# A nanobody against methionine sulfoxide reductase MsrA 2

The surface covered by this nanobody (VHH) lay on peptide methionine sulfoxide reductase MsrA 2 from Rhizobium meliloti. It combined helical stretches rich in aromatic residues with neighbouring loops, and both carried cysteine and arginine. All structures and binding effects here were model predictions, and experiments might show otherwise.

Target sequence: MLRLLFGFLVTCFLLLPARAAEPQYAIFAGGCFWCVESDFDAVPGVLETISGYAGGKSANPTYEDYAKGGHREVVRVKFDPDRVSYAELVGVLFRTTDPTDGDGQFCDRGFAYTTAIHALNERQAMDAKAEKIKAEAELGRPIVTPVEGAAKFWPAEDYHQDFGKRNPIRYWYYRNGCGRNRTVEKLWGDRAYAGVSH

Starting binder: EVQLVESGGGVVQPGGSLRLSCAASGFPFRYHMMSWVRQAPGKGPEWVSYIGIDSDNTRYADSVKGRFTISRDNSKNTLYLQMNSLRPEDTALYYCAKPDFHPPDGEFELSSQGTLVTVSS

Predicted structure:
């Protein structure tokens, strides 16, 4: 006597959760890091911004000596690559600065306030160079922002972090009086601040 | 070194006008926002006006709006305050200032003697 067991085989597909991409980092110089930090904080997909110094030879730079050490003011941007690409972040840098100015940014003059992209790897360097060509074509003018190799990032002092949020009145006076928004809008027109959420 | 030298103060009757000047040296004036601050006898400093690096980017305290006009001439490194319809309440020592946003001392850089404006009937 053959026992026919009619078992309903419920095939339980183990749905493995989709693995989120690991966060990535980018390092940008766009003039005063208070303004660069504030602008990148308003980009969807940016997870963290840290103001700091990079590109010089001196170790342990401080706000008082970073420029003598050959550093720029920079912001390290931590981002979710599933929500915003590195190329899009490079695009934001160009459209939130005057990348035709090789001597500073807005009211802030000197090398320490010049724009730069500190590419952390070859893929970032390639993407940044491609985005620079696109931005030059869109602007109709040369972009002087260098694409430089990896640089050690030095965090700035705590009182510089989230400065615009912690000091909104003083930050607004500085940013408005320095002419950043007016200059960017004159340069980029309707594309000014593209990618920055209002 | 940064130097700011005010001039153009004096004694004037109510309803009168004065033009203050501030000669600036020791920094790239064209790239700096500038302010006027006043201090009346027995009072703390009061912000009056500022001008951005763009000459049309101006702001005023409510107490002076419509009466005072800030301007700059970058070719002469000079800041101006045109004061019209002056009132006794405008009597003060007037300073030009170069704002210092360098923490932790992110206040005005007051490195000048000022110019006295007296409005008396």
């Amino acid at each position: 006597m053959l026992r026919l067991l009619f078992g309903f085989l419920v095939t339980c597909f183990l749905l493995l959760p989709a693995r989120a991409a690991e966060p990535q980092y980018a390092i940008f110089a766009g003039g005063c890091f208070w303004c660069v930090e504030s602008d990148f904080d308003a980009v969807p997909g940016v997870l963290e911004t840290i103001s700091g110094y990079a590109g010089g030879k001196s170790a342990n730079p401080t706000y008082e000596d970073y420029a003598k050490g050959g550093h720029r003011e920079v912001v390290r941007v931590k981002f979710d690559p599933d929500r915003v690409s590195y190329a899009e972040l490079v695009g934001v840098l160009f459209r939130t600065t005057d990348p035709t100015d090789g001597d500073g940014q807005f009211c802030d003059r000197g090398f320490a306030y010049t724009t730069a992209i500190h590419a952390l790897n070859e893929r970032q360097a390639m993407d940044a160079k491609a985005e620079k060509i696109k931005a030059e074509a869109e602007l109709g003018r040369p972009i002087v922002t260098p694409v430089e190799g990896a640089a050690k990032f030095w965090p700035a002092e705590d009182y510089h972090q989230d400065f615009g949020k912690r000091n909104p009145i003083r930050y607004w006076y500085y940013r408005n009086g320095c002419g950043r928004n007016r200059t960017v809008e004159k340069l980029w027109g309707d594309r000014a601040y593209a990618g920055v959420s209002h | 070194e940064v130097q700011l030298v005010e001039s153009g103060g004096g004694v004037v009757q109510p309803g009168g006008s004065l033009r203050l000047s501030c000669a600036a040296s020791g920094f790239p004036f064209r790239y700096h926002m500038m302010s006027w601050v006043r201090q009346a006898p027995g009072k703390g400093p009061e912000w009056v006006s500022y001008i951005g690096i763009d000459s049309d980017n101006t702001r005023y305290a409510d107490s002076v709006k419509g009466r005072f006009t800030i301007s700059r001439d970058n070719s002469k490194n000079t800041l101006y305050l045109q004061m019209n319809s002056l009132r006794p309440e405008d009597t003060a020592l007037y300073y030009c200032a170069k704002p210092d946003f360098h923490p932790p001392d992110g206040e005005f850089e007051l490195s000048s003697q000022g110019t006295l404006v007296t409005v008396s009937s």

Numbering runs sequentially along each chain and follows no antibody scheme. Each trial made one change to the parent sequence, meaning the best design up to that point.

## Trial 1: F to P at position 101

Binder F101 rested against target W34, R170 and Y174, and its backbone hydrogen-bonded to R170. Predicted affinity for the proline variant fell sharply, and the change was set aside. The variant could not be placed reliably on the target. Proline removed an aromatic ring and constrained the backbone, and either effect may have been costly.

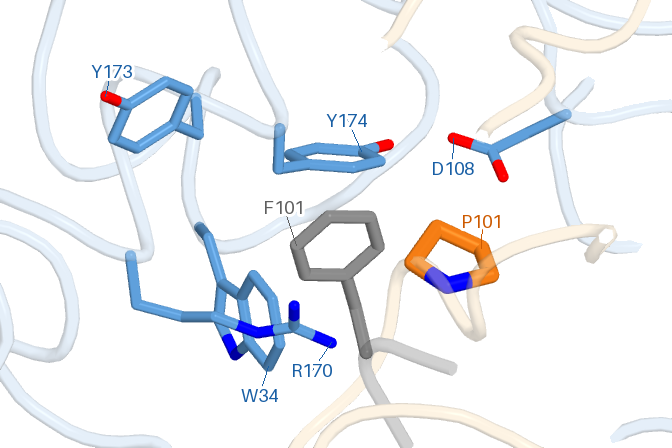
F to P at position 101, with the old side chain gray, the new one orange and target residues, including W34, R170 and Y174, blue. Throughout, dashed lines are the polar contacts of just the one model drawn; some don't hold up in repeat predictions, and the text doesn't count them.

## Trial 2: I to R at position 53

Binder I53 touched target C178 and shared a backbone-to-backbone hydrogen bond with G177. The predicted verdict on the arginine variant was a severely impaired binder, so isoleucine stayed. No dependable binding arrangement emerged. A long, charged side chain was probably a poor substitute for a compact hydrocarbon where the two backbones met.

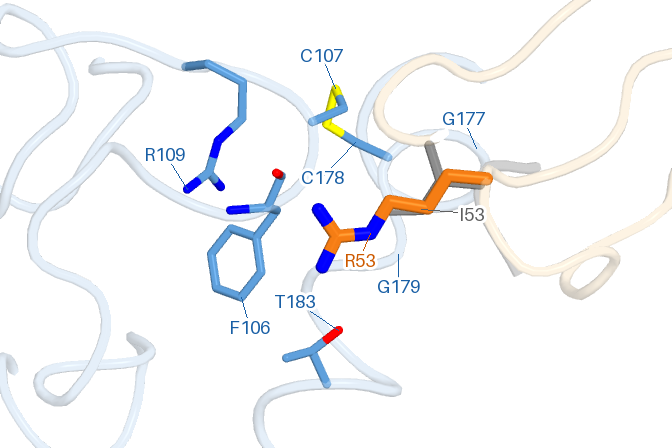
I to R at position 53, near target C107, G177 and C178.

## Trial 3: I to K at position 53

Lysine replaced the same isoleucine beside target G177 and C178. This variant was predicted to be a far worse binder than the parent sequence and was dropped. Its position on the target was also uncertain. Lysine is slimmer at its tip than arginine, which suggested that the trouble lay in their shared length or charge, or in the loss of isoleucine's packing.

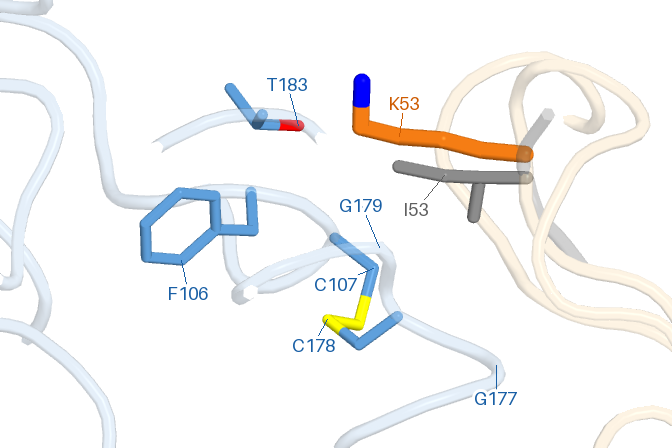
I to K at position 53, near target F106, C107, G177 and C178.

## Trial 4: Y to S at position 50

Binder Y50 lay against target Y173 and G177 and hydrogen-bonded to N176. Relative to the parent sequence, predicted binding deteriorated greatly with serine, and tyrosine was retained. The modelled complex was too uncertain to interpret. Serine kept a hydroxyl group but presumably lacked the reach and surface of the ring.

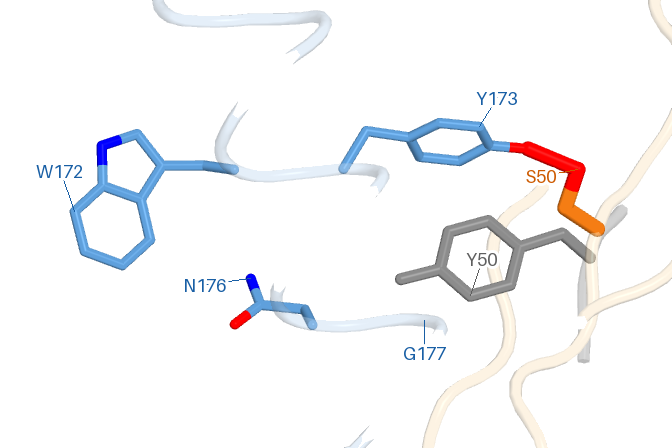
Y to S at position 50, with target Y173, N176 and G177.

## Trial 5: M to Y at position 33

Binder M33 nestled against target Y174, G177 and C178. When tyrosine was introduced, predicted binding weakened, so methionine stayed. Y33 touched the same residues, and binder Y50 gained hydrogen bonds to the backbone of target Y173 and G177. These contacts did not explain the decline, although a rigid ring may have fitted less comfortably than flexible methionine.

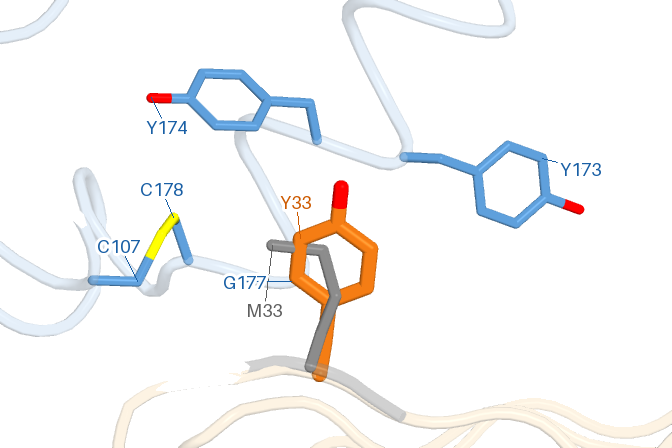
M to Y at position 33, with target Y174, G177 and C178.

## Trial 6: H to Y at position 102

Binder H102 only grazed target Y63. Compared with the parent sequence, the tyrosine variant was predicted to bind about equally well, and it was not adopted. Y102 lay against target Y63, Y159 and H160, but this wider contact brought no clear benefit.

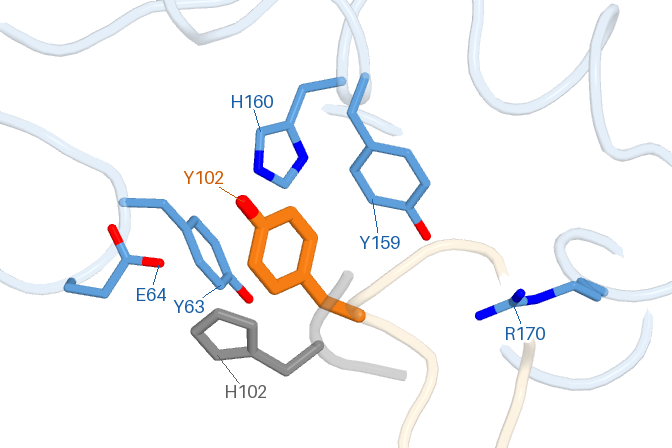
H to Y at position 102, with target Y63, Y159 and H160.

## Trial 7: M to R at position 33

Arginine replaced the methionine that met target Y174, G177 and C178. Predicted affinity dropped steeply, and the parent sequence stood. No trustworthy model of the complex was obtained. Burying a charge against this largely nonpolar patch would probably be expensive, however flexible the side chain.

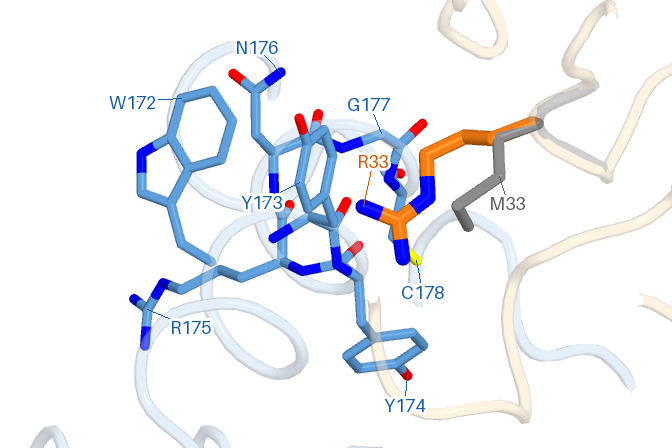
M to R at position 33, with the variant laid onto the earlier design's pose beside target Y174, G177 and C178.

## Trial 8: P to S at position 103

Binder P103 made only glancing contact with target Y63 and R170. The computed verdict on the serine variant was an improved binder, and it became the parent sequence. S103 hydrogen-bonded to target R170 through its backbone. Removing the proline ring may have let the loop settle into that bond, with the serine side chain playing little part.

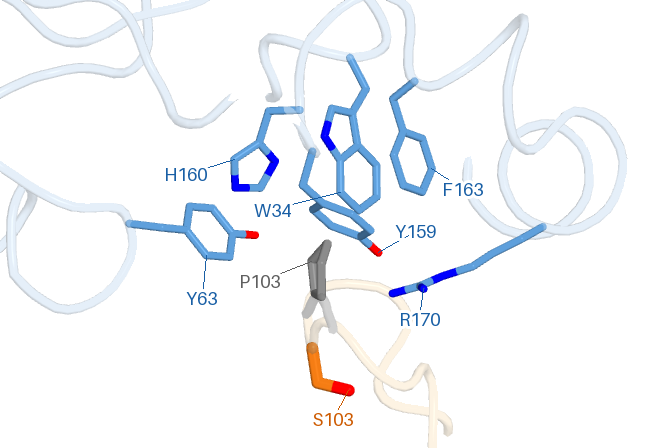
P to S at position 103, near target Y63, Y159 and R170.

## Trial 9: Y to D at position 31

In the new parent sequence, binder Y31 leaned on target R109. The aspartate variant was modelled as a much poorer binder and was discarded. It had no reliable placement on the target. Although aspartate can pair with arginine, the result suggested that a broad ring suited this site better than a short side chain of opposite charge.

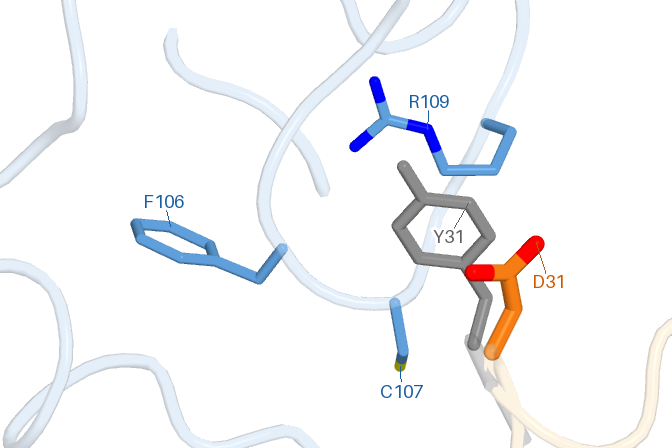
Y to D at position 31, with target F106, C107 and R109.

## Trial 10: Y to N at position 50

Binder Y50 now covered target Y173 and G177. With asparagine, computed binding deteriorated markedly relative to the parent sequence, which was kept. N50 merely brushed Y173, and binder I53 lost contact with target C107. Binder N57 gained packing against target N176 and G177, as did binder H102 against target Y63, but these gains apparently could not replace the ring.

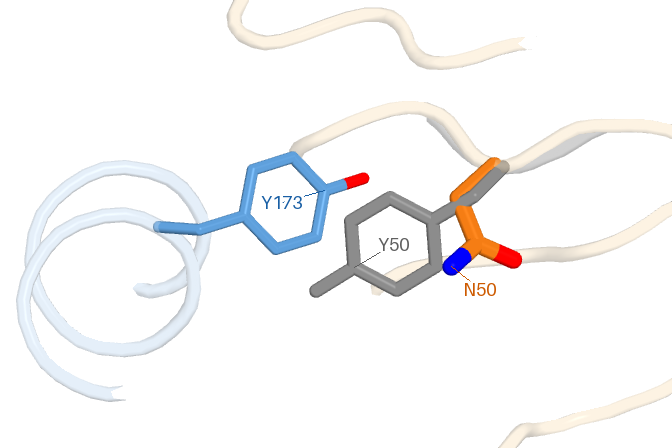
Y to N at position 50, with the old binder laid onto the new pose near target Y173.

## Trial 11: S to D at position 103

Binder S103 held target R170 through a backbone hydrogen bond. When aspartate was introduced, predicted binding stayed about the same, and serine was retained. D103 made the same bond, with no salt bridge to R170, while binder H102 gained contact with target Y113. This supported the idea that the backbone mattered more here than the side chain.

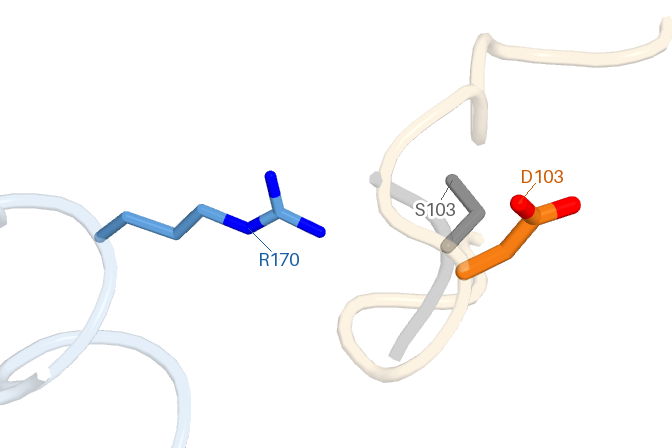
S to D at position 103, beside target R170.

## Trial 12: I to G at position 53

Binder I53 sat against target C107 and C178 and bonded to G177, backbone to backbone. Versus the parent sequence, the glycine variant was predicted to bind worse and was not kept. G53 made no lasting contact with the target. Binder M33 traded target Y174 and C178 for Y173, binder S35 gained a hydrogen bond to Y173, and binder D56 lost its salt bridge to target R182. Isoleucine therefore seemed to help seat its neighbours as well.

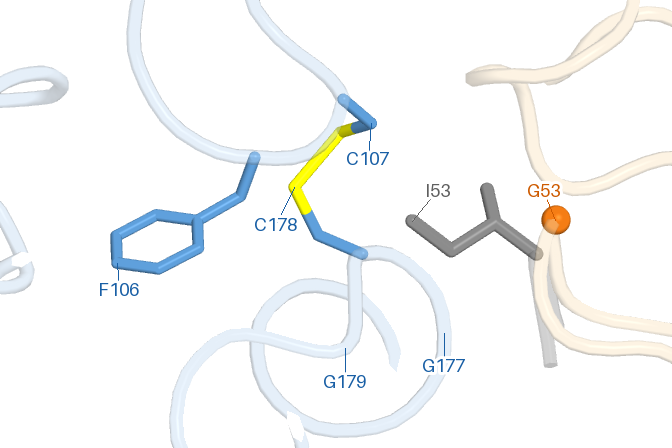
I to G at position 53, near target C107, G177 and C178.

## Trial 13: N to F at position 57

Binder N57 hydrogen-bonded to the backbone of target N176 and touched R182. Predicted affinity for the phenylalanine variant rose greatly, and it became the parent sequence, with S103 carried along. F57 spread over target W172, N176 and G177, and binder M33 gained contact with target C107. Covering this helical surface with a ring was probably worth more than a hydrogen bond that water could also supply.

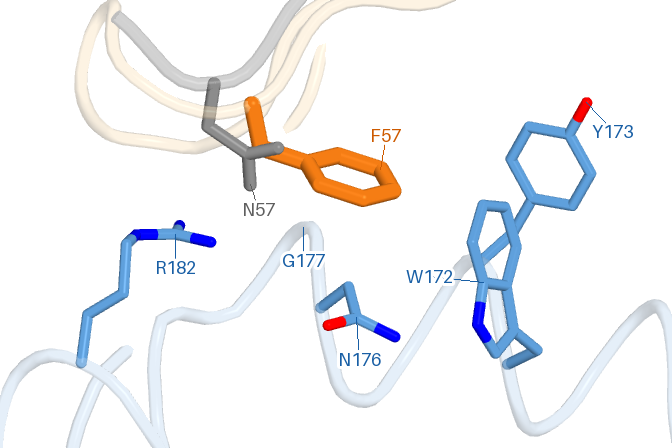
N to F at position 57, with target W172, N176, G177 and R182.

## Trial 14: Y to Q at position 31

Binder Y31 now contacted target C107 and R109. The glycine-free comparison with aspartate aside, glutamine offered a longer, neutral side chain, and the predicted verdict was a badly impaired binder, so tyrosine stayed. Q31 still touched R109, but both it and binder M33 lost C107. Binder F57 and H102 gained contacts with target Y173 and Y113, respectively. Since a neutral replacement fared poorly too, loss of the ring seemed a likelier common cause than charge.

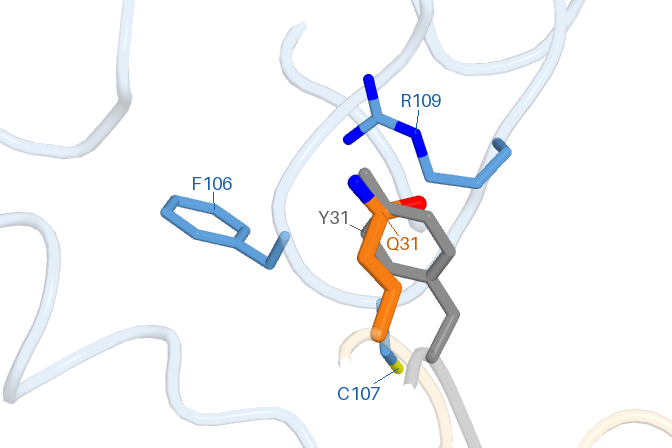
Y to Q at position 31, with target F106, C107 and R109.

## Trial 15: Y to K at position 50

Binder Y50 lay over target Y173 and G177 and hydrogen-bonded to the backbone of Y173. The lysine variant was predicted to be a far weaker binder than the parent sequence and was rejected. K50 found no stable partner, and the nanobody shifted. Binder P28, Y31 and H32 gained contacts with target R109, F106 and C107, respectively, while binder M33 lost target C107, Y174 and C178. As with serine and asparagine, the missing ring was the likely cause.

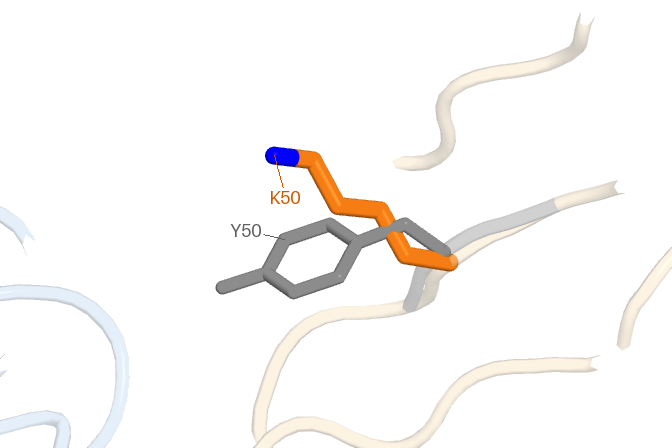
Y to K at position 50, with the old binder laid onto the new pose.

## The final design

The best design in the series carried P to S at position 103 and N to F at position 57. It was predicted to bind far better than the starting binder, and its interface was modelled with confidence.

Final binder: EVQLVESGGGVVQPGGSLRLSCAASGFPFRYHMMSWVRQAPGKGPEWVSYIGIDSDFTRYADSVKGRFTISRDNSKNTLYLQMNSLRPEDTALYYCAKPDFHSPDGEFELSSQGTLVTVSS

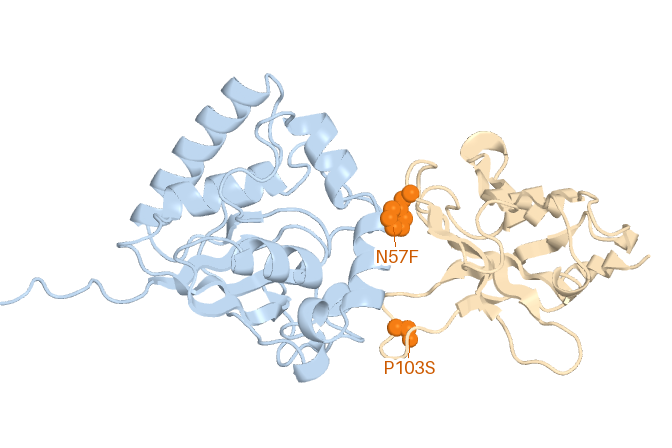
The whole final complex, with the target pale blue, the binder pale orange and the changed side chains, F57 and S103, as orange spheres.

## What this target wants from a binder

The predictions favored aromatic and nonpolar cover for the target's helical stretch from W172 to C178. On the binder, this meant tyrosine at position 50, phenylalanine at 57, flexible methionine at 33 and compact isoleucine at 53. Binder Y31 extended that cover to target C107 and R109.

Around target R170, they favored phenylalanine at binder position 101 and a loop able to form backbone hydrogen bonds. Serine and aspartate served about equally at 103, as did histidine and tyrosine at 102. Binder D54 formed a salt bridge with target R182 in the final model, but no trial tested its worth.

The predictions disfavored positive charge at positions 33, 50 and 53, nonaromatic polar residues at 31 and 50, tyrosine at 33, glycine at 53, and proline at 101 or 103. Extra contacts alone did not ensure better predicted binding.